Client: How does a nanobody grip a surface where a few hydrophobic side chains lie among lysines, amides and other polar groups? That is the problem at this helix-and-loop site on a DUF2493 domain-containing protein from Brachyspira.

The target is: MKIMKYLIAGSRDFNNYNLLLQVLSQYKKPDIIIEGGARGADLLGKRFAKDNNIECQEYKANWEKFGKSAGYRRNAEMVNQLNYNDIAFIFWDGKSKGTKHTIDLCNKKNIKTIITYF

The starting nanobody is: EVQLVESGGGLVQPGGSLRLSCAASGFHIYPFALAWYRQAPGKGRELVAGIHQSGSYKYADSVKGRFTISRDNAKNTLYLQMNSLRPEDTAVYYCAALLGGSGFRASEMQYWGQGTLVTVSS

Co-folded model of the target and the binder:
């Protein structure tokens, strides 16, 4: 059986859980949710995992150790867990640079990426 | 296109049984709470039964003990087993998908089916 992982990422001000539900409901239930431990999309991804009894793997940035680069490092770590069978779900205000970084990493690795603008 | 399609309605005598099905297409039901509503002629639409993602459920007092709601996420289908049917159960039955709320309020439903007629008549 293939393990299917969904990365949930996006802008820190994303707070529309119903929109997240609508988007994810178009796709099969995953085995694992990966999220970055930040506010917004990450928090809603964690909630989605809990509400549906899905294993959640949280990757928090280590700001103390890596400072301003911690977010980029965390994004790379998360995308590194994904393979061609997995999906990245991005909830993006069209402006956040951290979210853009995650999108760019997913594209470079040829990960199926679903972007929902808000 | 997102659809909920009910089936299994029909004419049945008092005391009889029917099983309603609600097939979803265009989306997966697993992250939604689901409900059956019914509307009798000249009356408003009322909750019959609701079922959460977790499998916990709620029934209207008038159907408790006679009706059983269930969901099969793998088949993308919601069910209502109706036993010991009475003339007052005559109504159009609607399937609905709920985006929040614990009380299964009709105003909170995201998706509705077109309904299936159940007639209970001697």
């Amino acid at each position: 059986m293939k393990i299917m992982k969904y990365l949930i990422a996006g802008s820190r001000d994303f707070n529309n859980y119903n929109l997240l539900l609508q988007v994810l409901s178009q796709y099969k239930k995953p085995d694992i949710i990966i999220e970055g431990g930040a506010r917004g999309a990450d928090l809603l991804g964690k909630r989605f995992a809990k509400d549906n009894n899905i294993e959640c793997q949280e990757y928090k940035a280590n700001w103390e150790k890596f400072g301003k680069s911690a977010g980029y490092r965390r994004n790379a770590e998360m995308v590194n867990q994904l393979n061609y069978n997995d999906i990245a779900f991005i909830f993006w205000d069209g402006k956040s640079k951290g979210t853009k970084h995650t999108i760019d990493l997913c594209n470079k690795k040829n990960i199926k990426t679903i972007i929902t603008y808000f | 296109e997102v659809q909920l399609v009910e089936s299994g309605g029909g004419l049945v005598q008092p005391g009889g049984s029917l099983r309603l099905s609600c097939a979803a297409s265009g989306f997966h039901i697993y992250p939604f709470a689901l409900a059956w509503y019914r509307q009798a002629p000249g009356k408003g639409r009322e909750l019959v039964a609701g079922i959460h993602q977790s499998g916990s459920y709620k029934y209207a007092d008038s159907v408790k003990g006679r009706f059983t709601i269930s969901r099969d996420n793998a088949k993308n289908t919601l069910y209502l087993q109706m036993n010991s049917l009475r003339p007052e159960d005559t109504a159009v039955y609607y399937c609905a998908a709920l985006l929040g709320g614990s009380g299964f309020r009709a105003s909170e439903m995201q998706y509705w089916g077109q309904g299936t007629l159940v007639t209970v008549s001697s």

Consultant: We can compare each design with the baseline, the best one so far. All structures and outcomes here are predictions, with no experiment behind them.

Client: Take Q53→G in the binder's CDR2. The glutamine only grazes target D51 and N52.

Consultant: It scores far below the baseline, and no reliable bound arrangement emerges. Such light contacts hardly explain the loss, though glycine may loosen the loop.

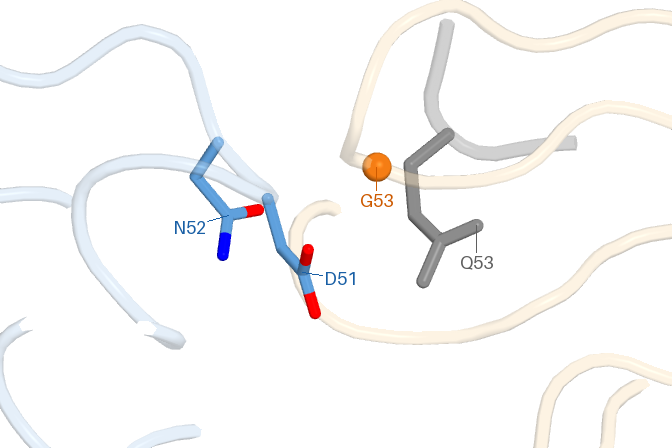
Q53→G near target D51 and N52, with the old side chain gray, the new one orange and target residues blue. Dashes in these pictures mark polar contacts in a single prediction; some don't hold up in repeat predictions, and the text doesn't count them.

Client: What about H28→T in CDR1? The histidine lies against target S25, Q26, Y27 and K28, with a hydrogen bond between its backbone and that of S25.

Consultant: That is computed to be strongly unfavorable, and the binder's placement becomes uncertain. Threonine has the same backbone groups, so the missing ring is the likely cause.

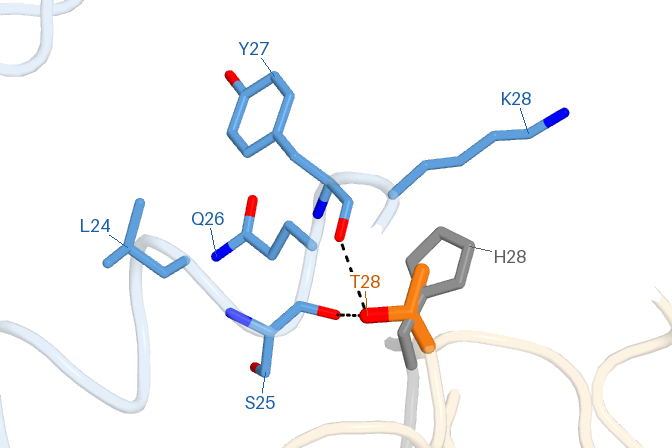
H28→T beside the target stretch from L24 to K28.

Client: Binder Y30, also in CDR1, rests against target K28, K29, F48 and N52. How does Y30→D fare?

Consultant: Far below the baseline, with no dependable pose. An acid near two lysines looks reasonable, but aspartate probably cannot replace a ring's packing against their carbon chains and F48.

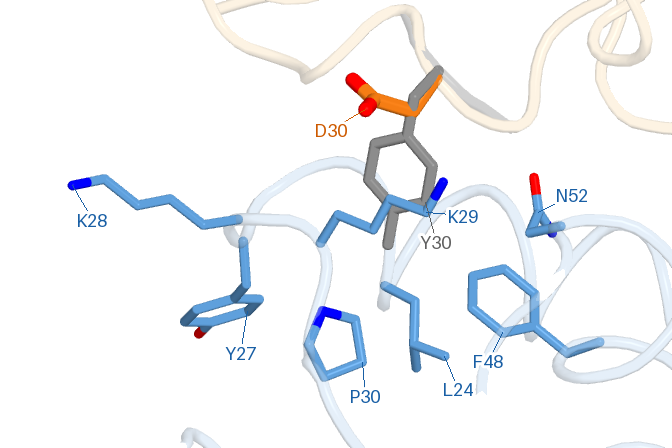
Y30→D laid onto the baseline pose, near target K28, K29, F48 and N52.

Client: And H28→L/Y30→M, replacing the rings that flank target K28?

Consultant: The pair is computed to be very unfavorable, leaving no trustworthy contacts. Hydrophobic character alone seems insufficient, although neither mutation can be blamed separately.

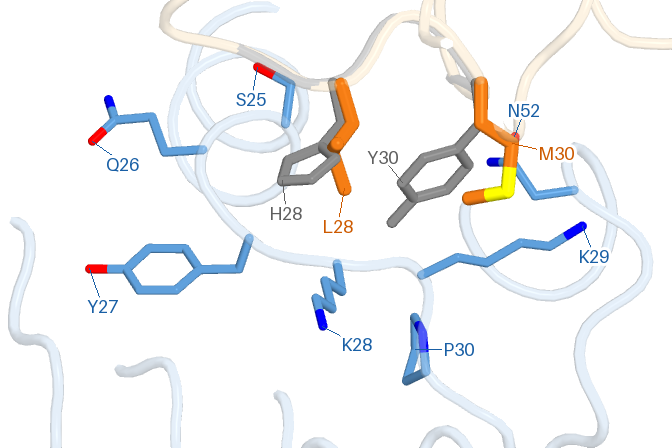
H28→L/Y30→M superimposed on the baseline pose, with target S25 through P30 and N52.

Client: Suppose Y30→I alone replaces the tyrosine next to target F48.

Consultant: The design falls far below the baseline and has no settled placement. Isoleucine is hydrophobic, but presumably lacks the reach and flat face of tyrosine.

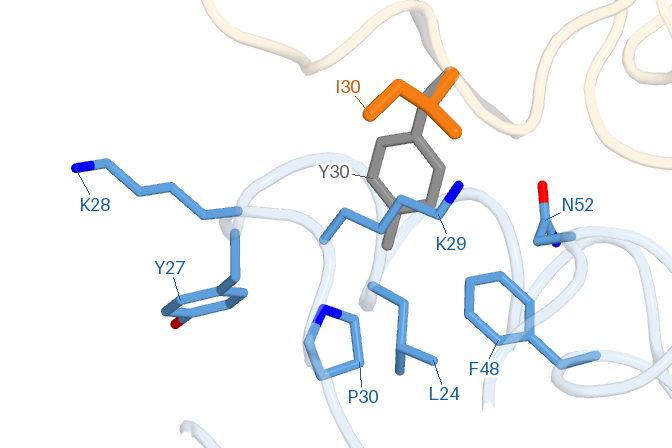
Y30→I overlaid on the baseline pose, near target K28, K29 and F48.

Client: Back in CDR2, what does Q53→K do where glutamine brushes target D51 and N52?

Consultant: It scores far below the baseline. Lysine could in principle pair with D51, but no credible complex supports that, and the old contacts leave the loss unexplained.

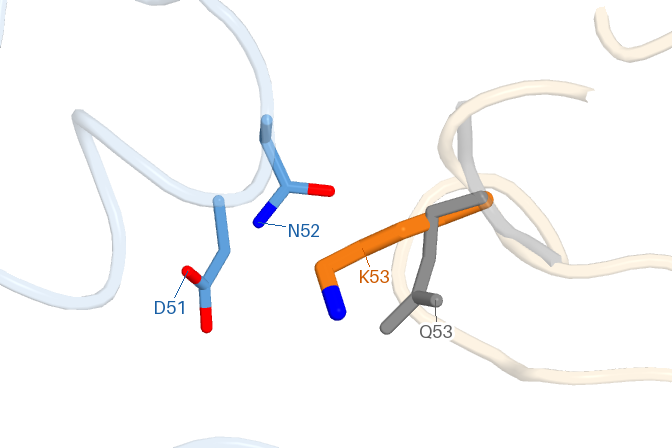
Q53→K laid onto the baseline pose, beside target D51 and N52.

Client: Y30→Q puts an amide where the ring meets the target lysines and N52. What happens?

Consultant: It is computed to be strongly unfavorable, with the binding geometry unresolved. Hydrogen-bonding capacity apparently does not substitute for a broad aromatic surface.

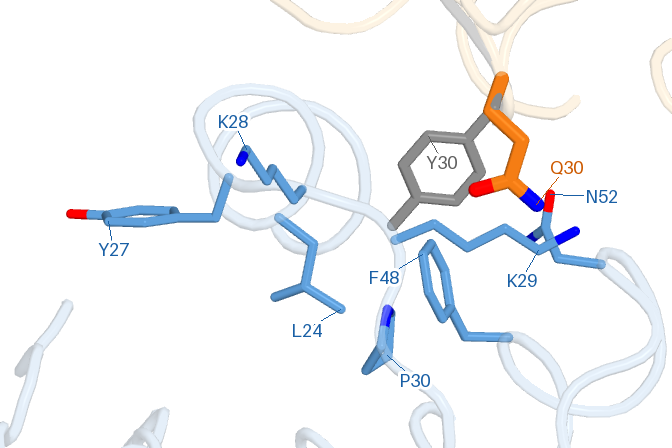
Y30→Q superimposed on the baseline pose, near target K28, K29 and N52.

Client: Consider Y30→D/Q110→N. Besides replacing that ring, it shortens a CDR3 residue that touches target Q22.

Consultant: This lands far below the baseline, without a reliable pose. Y30→D does so by itself, so we learn little about binder position 110.

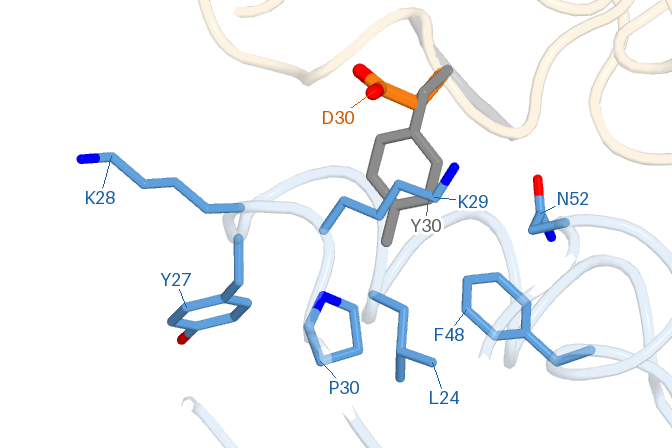
The Y30→D mutation overlaid on the baseline pose, near target K28, K29, F48 and N52.

Client: How about Y30→T, at the same contact with target K28, K29, F48 and N52?

Consultant: It too scores far below the baseline, and its contacts cannot be assigned. Threonine keeps a hydroxyl but is probably too short to span those residues. The starting design remains the baseline.

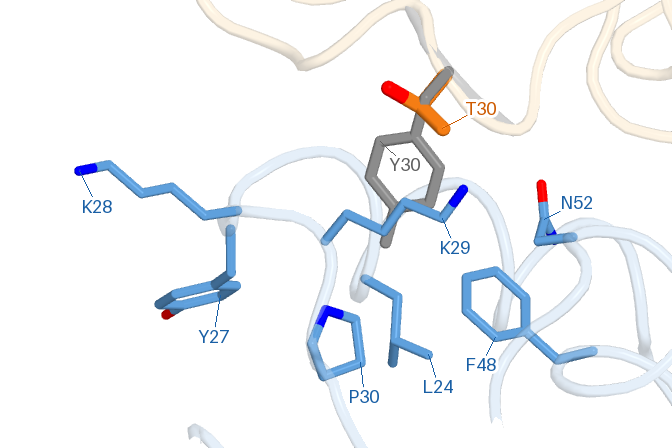
Y30→T laid onto the baseline pose, with target K28, K29, F48 and N52.

Client: H52→L changes a CDR2 residue with no consistent target contact. Does it matter?

Consultant: It scores far above the baseline and is carried forward. The leucine makes no lasting contact either, but binder S54 gains a hydrogen bond to target N53 involving the backbone, while binder F32 eases away from target S25. The effect may be indirect, through how CDR2 sits.

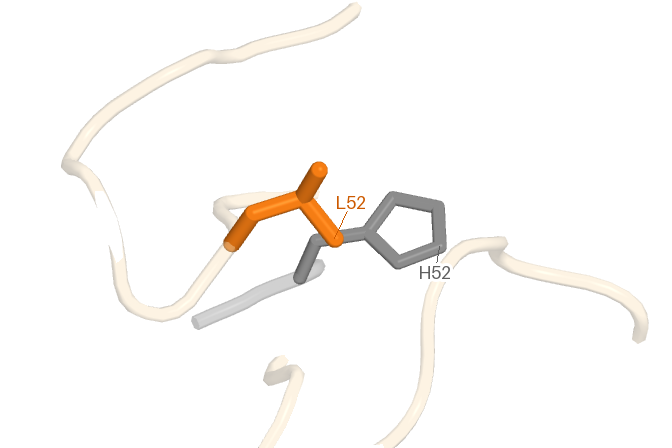
H52→L, with no target residue close enough to draw.

Client: On that baseline, what of F27→W/F32→P? Both CDR1 phenylalanines skim target S25, and F27 also brushes target Q26.

Consultant: Together they are computed to be very unfavorable, and no convincing complex forms. Extra bulk or proline's constrained backbone could distort CDR1, but the effects cannot be separated.

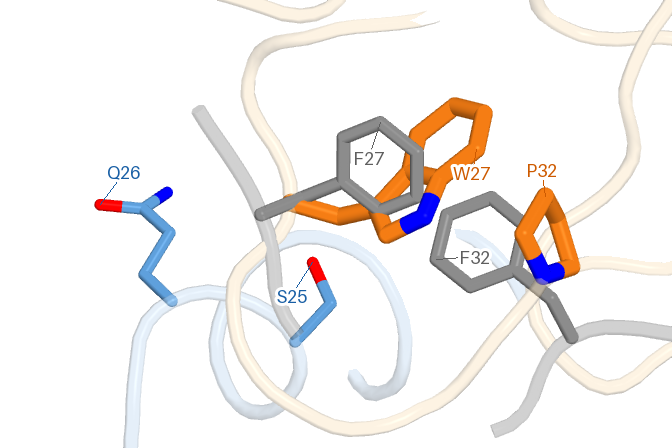
F27→W/F32→P near target S25 and Q26.

Client: And H28→S/Y30→A? Here the histidine bonds to target S25 and lies along Q26 to K28, while the tyrosine meets K28, K29, F48 and N52.

Consultant: That comes out far below the baseline, with no clear placement. Two small side chains presumably give up too much packing surface.

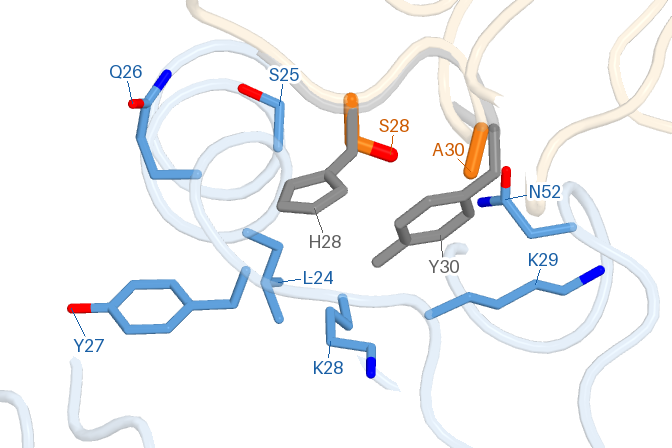
H28→S/Y30→A overlaid on the baseline pose, with target L24 through K29 and N52.

Client: What about P31→L/Q53→G? The CDR1 proline touches target S25, and the glutamine still grazes target D51 and N52.

Consultant: The pair is computed to be favorable and joins H52→L in the baseline. Binder L31 contacts target L24, S25 and F48, while G53 stays marginal. Binder S54 trades its bond to target N53 for one between its backbone and that of target D51, and binder G26 gains a backbone hydrogen bond to target Q26. Framework R71 also comes near target K29, a possible repulsion.

Added hydrophobic packing or a more adaptable CDR2 could explain the gain. Neither mutation is isolated here, and since Q53→G alone scores far below the starting design, its effect may depend on its neighbors.

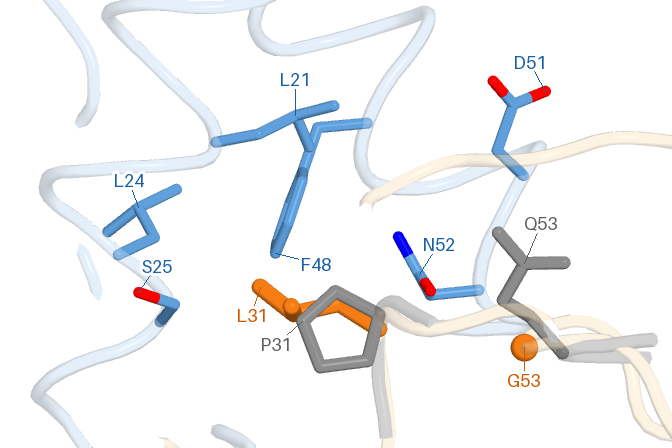
P31→L/Q53→G with target L24, S25, F48, D51 and N52.

Client: Y30→R now puts a long side chain with a flat tip where tyrosine meets target K28, K29, F48 and N52. The result?

Consultant: Far below the baseline, with no dependable pose. Positive charge beside two lysines may hurt, but the loss of the aromatic ring is what every replacement here shares.

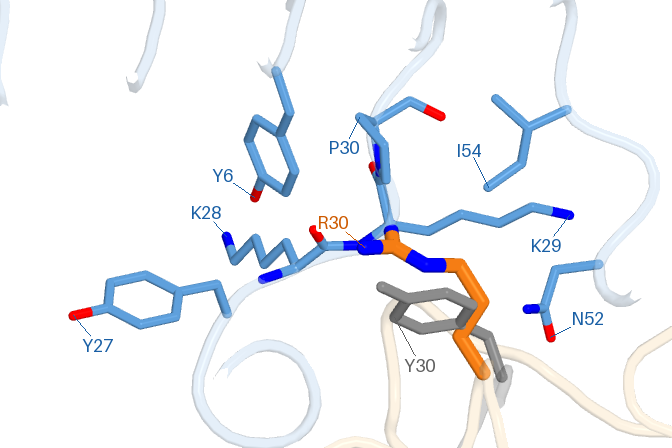
Y30→R superimposed on the baseline pose, near target K28, K29, P30 and N52.

Client: L31→V shortens the side chain touching target L24, S25 and F48. How does it compare?

Consultant: It scores above the baseline and is kept. Valine retains S25 and F48 but gives up L24, while binder Y30 gains contact with target P30. The smaller residue may let the neighboring tyrosine settle more closely.

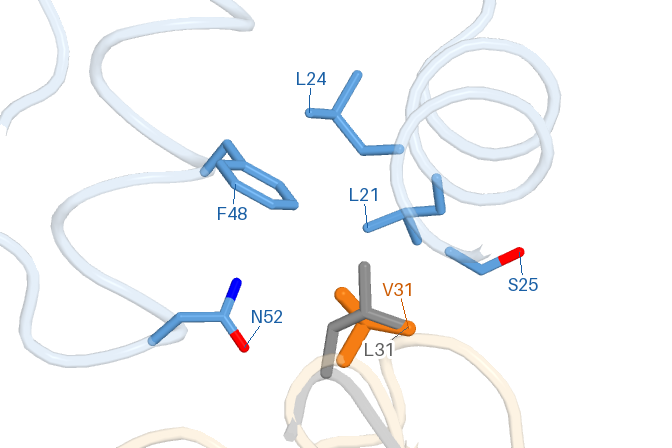
L31→V near target L21, L24, S25, F48 and N52.

Client: And H28→D? The histidine runs along target S25 to K28, with its backbone bond to S25.

Consultant: It is computed to be strongly unfavorable. Aspartate keeps the backbone bond, touches K28 and forms a salt bridge with it, but loses the packing against S25, Q26 and Y27. The charge pair apparently cannot repay that loss.

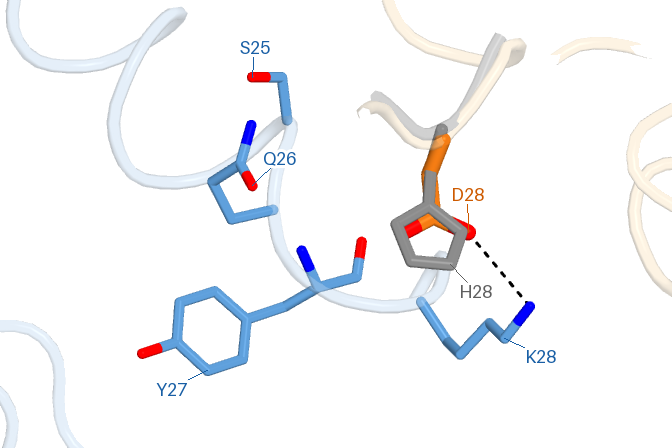
H28→D beside target S25, Q26, Y27 and K28.

Client: Which design ranks highest overall?

Consultant: The one carrying P31→V/H52→L/Q53→G. It scores far above the start, and its interface is predicted with confidence.

Its sequence is: EVQLVESGGGLVQPGGSLRLSCAASGFHIYVFALAWYRQAPGKGRELVAGILGSGSYKYADSVKGRFTISRDNAKNTLYLQMNSLRPEDTAVYYCAALLGGSGFRASEMQYWGQGTLVTVSS

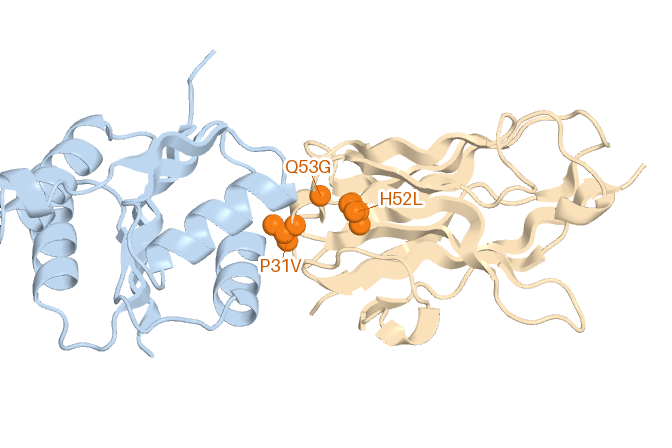
The whole final complex, with the target pale blue, the binder pale orange and side chains that differ from the start as orange spheres.

Client: So what does this target want from a binder?

Consultant: The predictions favor two rings in CDR1: H28 along target S25 to K28, and Y30 against target K28, K29, P30, F48 and N52. Beside them, position 31 suits a compact hydrophobic residue facing target S25 and F48, with valine ahead of leucine. Backbone hydrogen bonds link binder G26, H28 and S54 to target Q26, S25 and D51, respectively, and L99 in CDR3 covers target L21 and Q22. In CDR2, leucine is favored over histidine at 52 despite making no steady contact, while glycine at 53 is supported only alongside the other retained mutations.

For predicted binding, avoid trading either ring for a small, aliphatic or charged side chain, even where a nearby target lysine invites a salt bridge. Lysine at binder position 53 and the F27→W/F32→P pair are also disfavored in the designs that carry them.